Student: I have a 74-residue minibinder designed against thioredoxin from Mycoplasmopsis. How does it sit?

Starting design: GYNSYISYRRGGRDDDRALYRGIVAFFEYFERRGDRDIVREHKEVFRENRDEYRRRFYDPRIFRELERFIDRID

Target: MFQEINTDEFKQNVLPNNKGKFILVFHALWCPPCRQFKNPLTELAEKDGVQVYRINVDENPSLAAEYRVSSIPAWFIYNNGEVAYNGGGYLPYEEIKKVFDSVK

Predicted starting complex, target first:
């Protein structure tokens, strides 16, 4: 499932309750690679059942700062409640799937 | 794989140049691949959201450079 969420939803709902593997993505509306990245992320969510959570940095600046986001898209693959992979930039579907599947 | 990203910073001419270069690199990547539909789509997105892009630039001259680039690229 692909979901746009805010800081409170992530900290109070997602992070405490999701012990599986998921992707957290930071983006903005004025970011062309972020907009393009929605397509492969949606594909990953629909075809592979991956949980994708997306955070708008303009609406959630404190969370972006906490993760030290200096470029977007910035993305983190969580596993078992911890960041297991720190990535960035646009990847097409086959590449993001390869990275996601490699995280254990 | 290709990694395309944009610096997320606020203020200053140097931040404007980094943002300009990041957007240009995005368009050039897909243009070189011959992905004309993707280039066309994002040209339209830029035009439809011009004010949102404009607000991210401190120096209007650098934003005008971006507008000229986007008009020319196919």
């Amino acid at each position: 499932m692909f979901q746009e969420i805010n800081t409170d939803e992530f900290k109070q709902n997602v992070l405490p309750n999701n012990k599986g593997k998921f992707i957290l993505v930071f983006h903005a509306l004025w970011c062309p690679p972020c907009r393009q990245f929605k397509n492969p992320l949606t594909e990953l969510a629909e075809k592979d059942g991956v949980q994708v959570y997306r955070i708008n940095v303009d609406e959630n600046p404190s969370l972006a700062a906490e993760y030290r986001v200096s470029s977007i898209p910035a993305w983190f693959i969580y596993n078992n409640g911890e960041v297991a992979y720190n990535g960035g930039g646009y990847l097409p579907y086959e590449e993001i799937k390869k990275v996601f599947d490699s995280v254990k | 794989g290709y990694n395309s990203y944009i610096s997320y910073r606020r203020g200053g001419r140097d931040d404007d140049r980094a943002l300009y270069r990041g957007i240009v690199a995005f368009f050039e990547y897909f243009e070189r691949r011959g992905d004309r539909d993707i280039v066309r789509e994002h040209k339209e997105v830029f035009r439809e959201n011009r004010d949102e892009y404009r607000r991210r630039f401190y120096d209007p001259r650098i934003f005008r450079e971006l507008e000229r680039f986007i008009d020319r690229i196919d």

Tutor: Every structure and outcome here is a computed prediction, untested by experiment. A binder loop lies along the target, its S4, I6 and Y8 making backbone hydrogen bonds with target Y90, I72 and S70, respectively. Two binder helices cover target W30, P32, P33, R35 and Q36, and binder R56 forms a salt bridge with target D58.

Student: Loop residue S4 touches target P33, I6 touches target W30, C31 and P33, and V45 in helix 2 meets target R35. What do S to N at position 4, I to M at position 6 and V to F at position 45 do to the interaction?

Tutor: They are predicted to tighten it, making this variant the running best. N4 now rests on target G89 and Y90, M6 trades target W30 for P32, and F45 adds target L29. Longer reach may help, though no change is isolated.

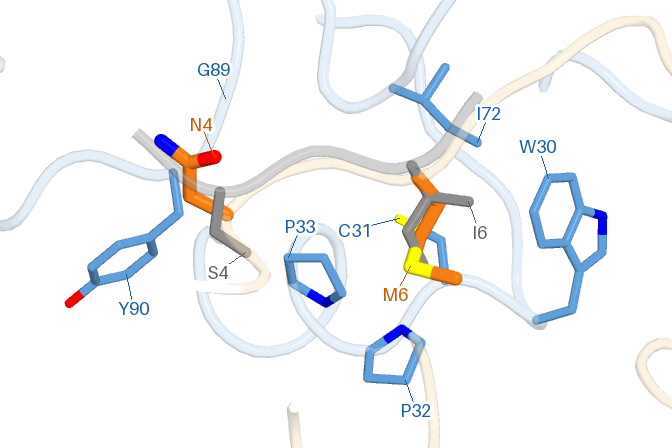
Positions 4 (S to N) and 6 (I to M) near target C31 and Y90, with old side chains gray, new ones orange and target residues blue. Only one of the repeated predictions is pictured each time, with dashes for its possible hydrogen bonds; a bond that most other predictions lack is treated as absent in the text.

Student: In helix 2, I38 grazes target Q36 and R56 lies against target W30. How do I to S at position 38 and R to L at position 56 affect affinity?

Tutor: The predicted effect is strongly negative. No reliable pose emerges, but losing the positive charge near target D58 may contribute.

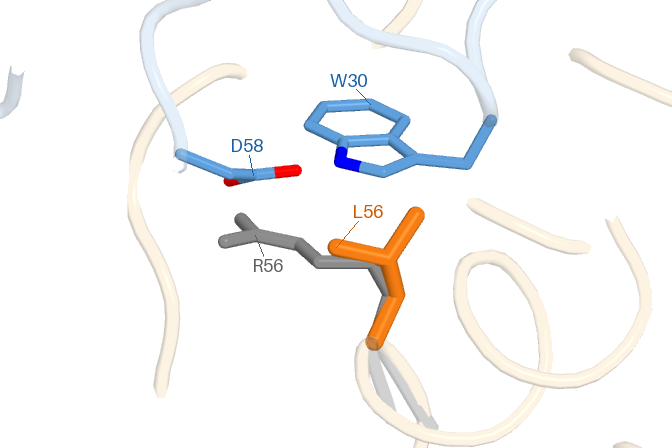
R to L at position 56, overlaid on the earlier pose beside target W30 and D58.

Student: Y8 nestles among target W30, V57, A64, V69 and S71, while R9 only brushes the target. With Y to F at position 8 and R to A at position 9, is the complex more or less stable?

Tutor: Less stable, as modelled. F8 keeps its backbone bond but leaves target V57 and A64, and A9 skims target S70. The hydroxyl may help seat the ring.

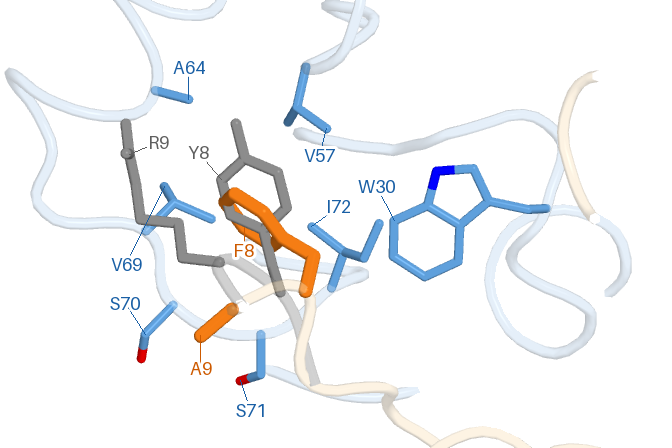
Positions 8 (Y to F) and 9 (R to A) near target V57 and S70.

Student: L19 in helix 1 and Y53 in helix 2 both touch target W30. Does the variant with L to T at position 19 and Y to I at position 53 bind more tightly than the running best?

Tutor: Yes, it is predicted to, and both changes carry forward. Both residues still meet target W30, and I53 adds target L29, perhaps fitting that hydrophobic patch better.

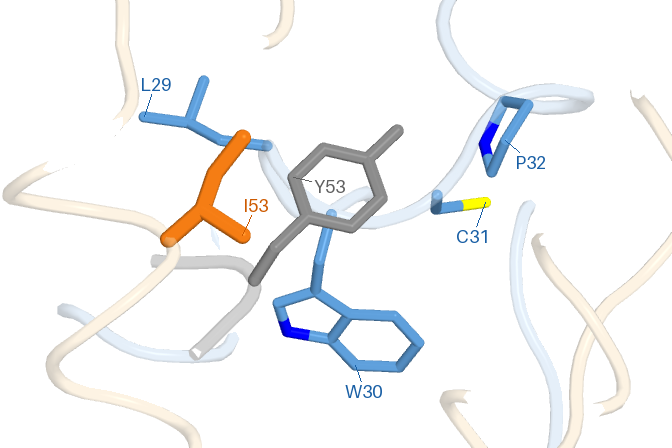
Y to I at position 53 near target L29 and W30.

Student: F26 in helix 1 covers target P32, P33 and Q36, which I38 just grazes. If I introduce F to Y at position 26 and I to L at position 38, does binding go down?

Tutor: Yes, predicted binding drops sharply, leaving no trustworthy pose. A hydroxyl may sit poorly against the nonpolar prolines.

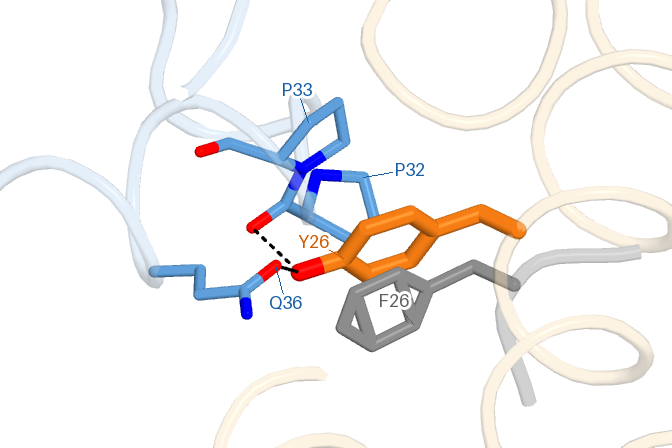
F to Y at position 26 near target P32, P33 and Q36.

Student: T19 and R56 touch target W30, and R56 pairs with target D58. What do T to Q at position 19 and R to D at position 56 do?

Tutor: They greatly loosen the modelled interaction. Both still reach target W30, but D56 puts a negative charge beside target D58, probably turning attraction into repulsion.

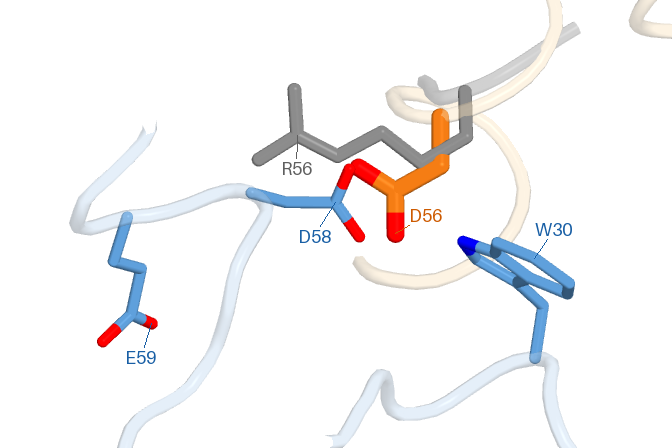
R to D at position 56 near target W30 and D58.

Student: N4 contacts target G89 and Y90, and Y5 contacts target S71. Is the effect of N to M at position 4 and Y to F at position 5 positive, negative or null?

Tutor: Negative for predicted affinity. F5 stays on target S71, while M4 moves to target P33. Methionine cannot make asparagine's side-chain hydrogen bond to the target Y90 backbone, a plausible cost.

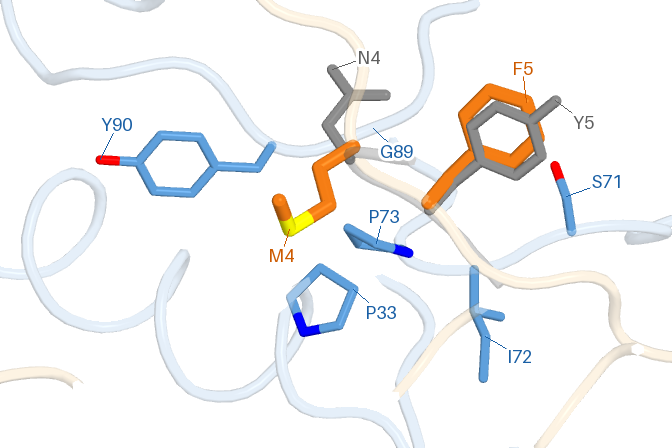
Positions 4 (N to M) and 5 (Y to F) near target S71 and Y90.

Student: N3 skims target P33, and S7 skims target W30, S70 and S71. Would N to G at position 3 and S to F at position 7 make the complex more or less stable?

Tutor: More stable, by prediction, so both stay. The pose shifts: G3 makes little contact, F7 meets target V57 and I72, and binder G1 and Y2 bond to the backbone of target G88 and Y90, while N4 loses its bonds. The added ring may bury more surface.

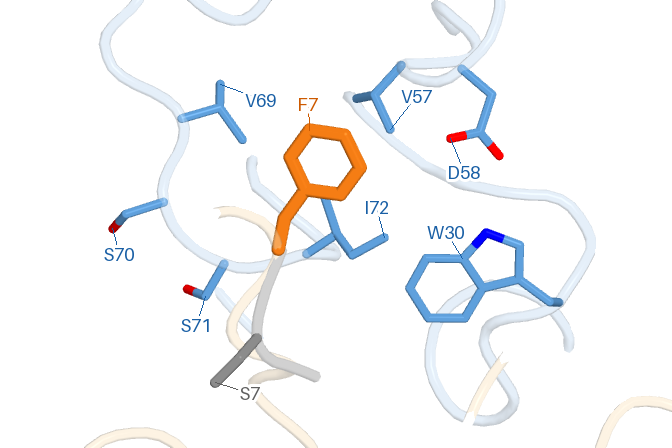
S to F at position 7 near target V57 and I72.

Student: Y2 now lies against target Y90. Does E in its place, Y to E at position 2, bind more tightly than the running best?

Tutor: Yes, computed binding is tighter, and the change is kept. E2 has no lasting contact, but N4 regains both hydrogen bonds to target Y90, possibly a better arrangement for the loop.

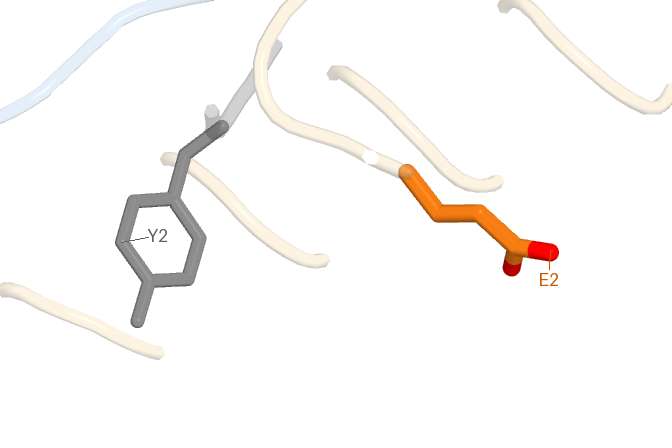
Y to E at position 2, with the old binder overlaid on the new pose.

Student: N4 holds target Y90, Y8 bonds to target V69 and S70, and R9 brushes target S70. With N to D at position 4, Y to F at position 8 and R to E at position 9, does binding fall?

Tutor: Yes, it is expected to fall steeply. Without a dependable pose, the lost hydroxyl and added negative charges are only suspects.

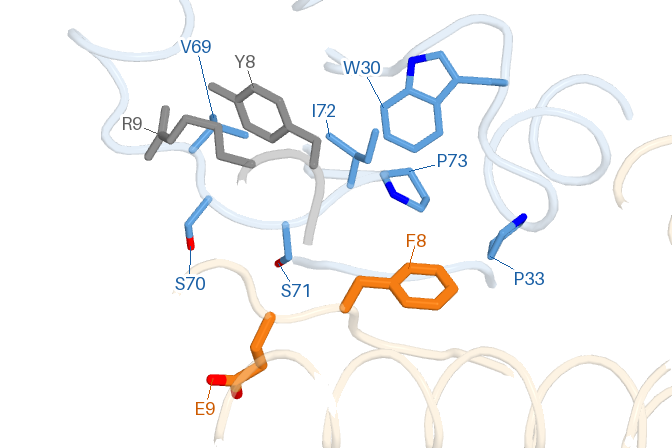
Positions 8 (Y to F) and 9 (R to E), overlaid on the earlier pose near target V69 and S70.

Student: What does Y to F at position 8 do alone, starting from those same contacts?

Tutor: It loosens the predicted interaction. The ring keeps its neighbors, but the hydrogen bond to the target V69 backbone disappears, suggesting that the hydroxyl matters.

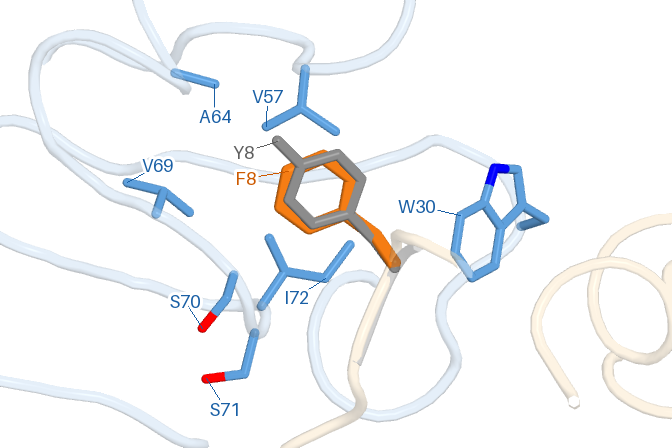
Y to F at position 8 near target V57, V69 and S70.

Student: R56 still touches target W30 and pairs with target D58. What is the effect of R to E at position 56 on affinity?

Tutor: Strongly negative, as computed. E56 retains target W30 but loses the salt bridge. As with leucine and aspartate, the missing positive charge is a likely cause.

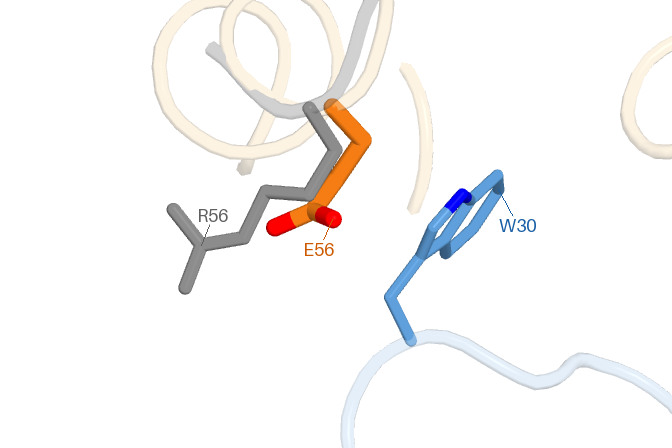
R to E at position 56 beside target W30, with the old binder overlaid on the new pose.

Student: M6 touches target W30 and C31, R9 grazes target S70, and N49 in helix 2 meets target W30. How stable is the complex with M to F at position 6, R to S at position 9 and N to M at position 49?

Tutor: Far less stable in the prediction, with no credible pose. A rigid ring may fit worse than flexible methionine, but any of the three could be responsible.

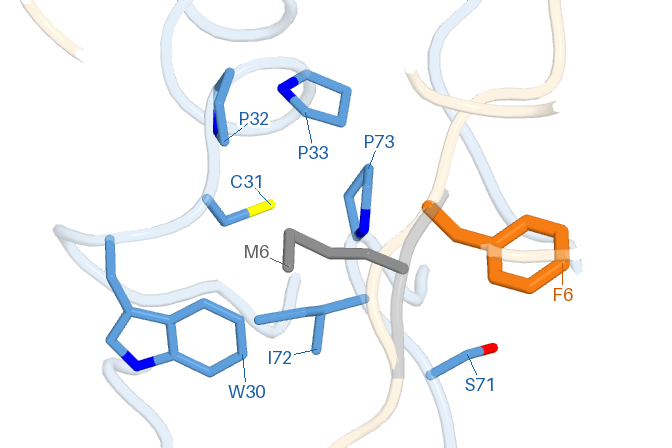
M to F at position 6 near target W30 and C31.

Student: F26 now spans target P32, P33, Q36 and Y90, and R56 holds target D58. Do F to Y at position 26 and R to K at position 56 give tighter binding?

Tutor: No, predicted binding is much weaker, and the pose is uncertain. Lysine keeps the charge, so suspicion returns to the tyrosine, though lysine's shorter reach could matter too.

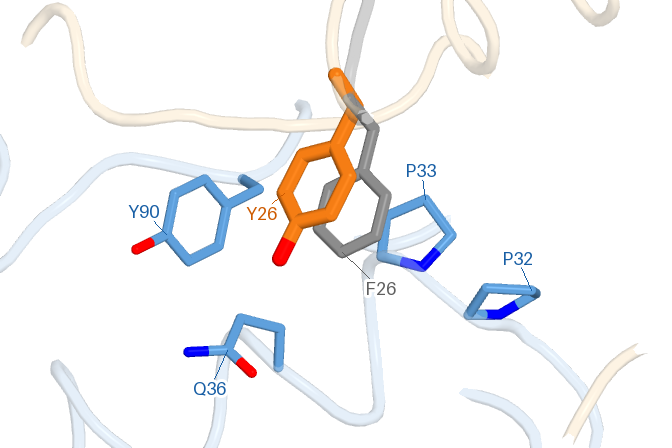
F to Y at position 26, overlaid on the earlier pose near target P33 and Y90.

Student: F7 now rests on target S70 and S71, R9 skims target S70, and N49 touches target W30. If I introduce F to I at position 7, R to K at position 9 and N to K at position 49, does binding go down?

Tutor: Yes, modelled binding plunges. There is no reliable pose, so contacts cannot say why.

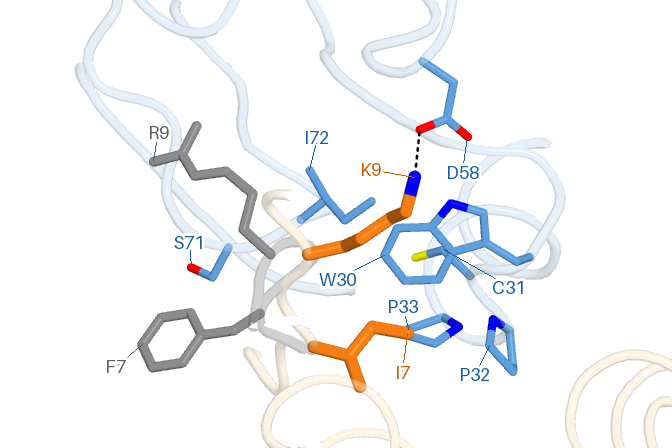
Positions 7 (F to I) and 9 (R to K) near target W30 and S71.

Student: Y5 touches target S71, and binder F30 in helix 1 touches target Q36 and Y90. What do Y to K at position 5 and F to N at position 30 do?

Tutor: They are predicted to loosen the interaction greatly. K5 moves to target G89, while N30 leaves target Y90 and hardly reaches Q36. Lost aromatic packing may be the cost.

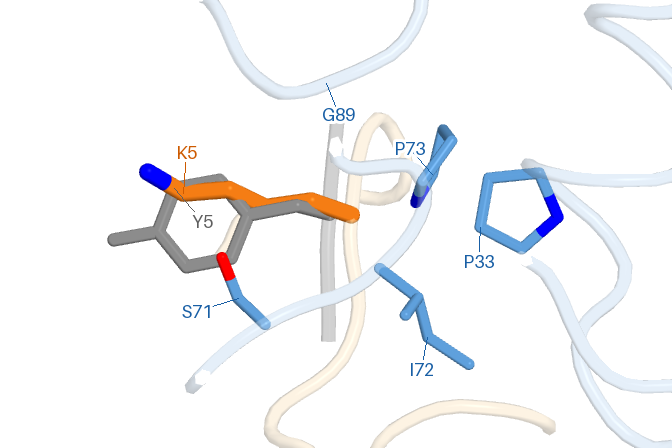
Y to K at position 5 near target S71 and G89.

Student: Y5 remains on target S71, while I23 in helix 1 has no consistent contact. Are Y to R at position 5 and I to L at position 23 positive or negative for affinity?

Tutor: Positive, by prediction, giving a new running best. R5 stretches across target S71, G88 and G89, and L23 settles on target P32 and P33. Arginine's length and leucine's different branching may each improve the fit.

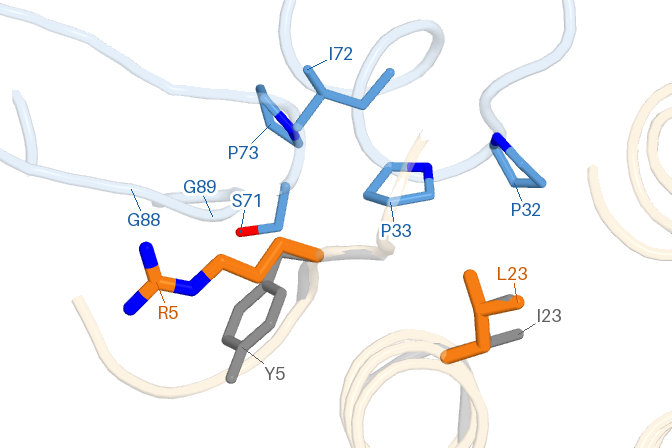
Positions 5 (Y to R) and 23 (I to L) near target G88, P32 and P33.

Student: E52 in helix 2 lies against target W30. Would E to F at position 52 make the complex more or less stable?

Tutor: Less stable, as computed. F52 still meets target W30, and binder E41 loses its contact with target R35, but the contacts offer no clear explanation.

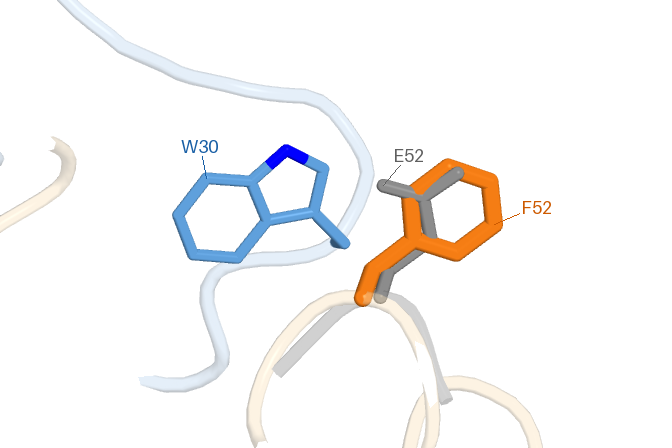
E to F at position 52 beside target W30.

Student: M6 touches target W30 and C31, and binder F30 touches target Q36 and Y90. Does the variant with M to F at position 6 and F to Y at position 30 bind more tightly?

Tutor: No, far less tightly in the prediction. F6 swaps target C31 for P32 and P33, Y30 scarcely reaches target Y90, and N4 loses its side-chain bond there. Either bulkier residue may unsettle the fit.

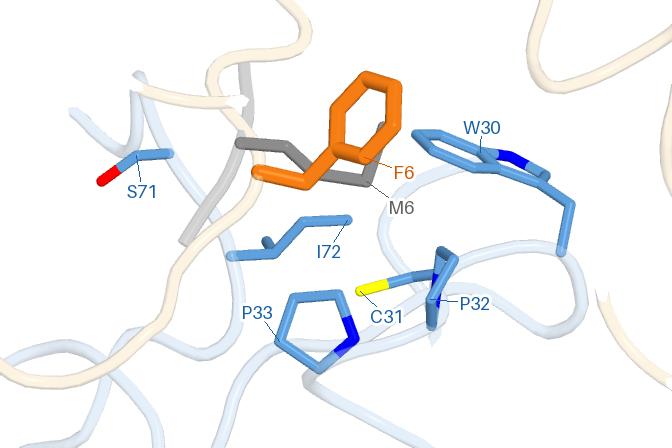
M to F at position 6 near target W30, P32 and P33.

Student: Which design is best overall?

Tutor: The variant that gains R5 and L23, whose predicted binding is far better than at the start, with a confidently modelled interface. It also carries E2, G3, N4, M6, F7, T19, F45 and I53.

Final design: GEGNRMFYRRGGRDDDRATYRGLVAFFEYFERRGDRDIVREHKEFFRENRDEIRRRFYDPRIFRELERFIDRID

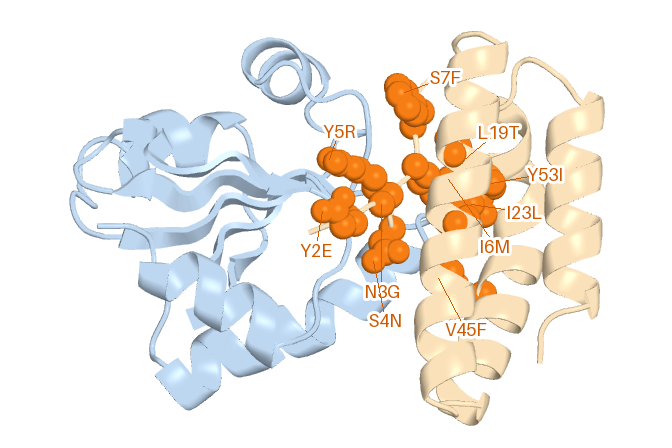
The final complex, target pale blue and binder pale orange, with changed side chains as orange spheres.

Student: So what does this target want from a binder?

Tutor: The predictions favor a loop whose positions 4, 6 and 8 pair with the backbone of target Y90, I72 and S70. Single changes support tyrosine at 8, arginine at 56 opposite target D58, and glutamate over the aromatics tried at 2 and 52.

Grouped changes suggest, less firmly, hydrogen-bonding asparagine at 4, long arginine at 5, flexible methionine at 6 and phenylalanine at 7. In the helices, they favor nonpolar L23, F26, F45 and I53 around the target's prolines, and F30 against target Y90.

Avoid an acid at 56 or losing the hydroxyl at 8, and be wary of a ring at 6 or added polarity at 26 and 30.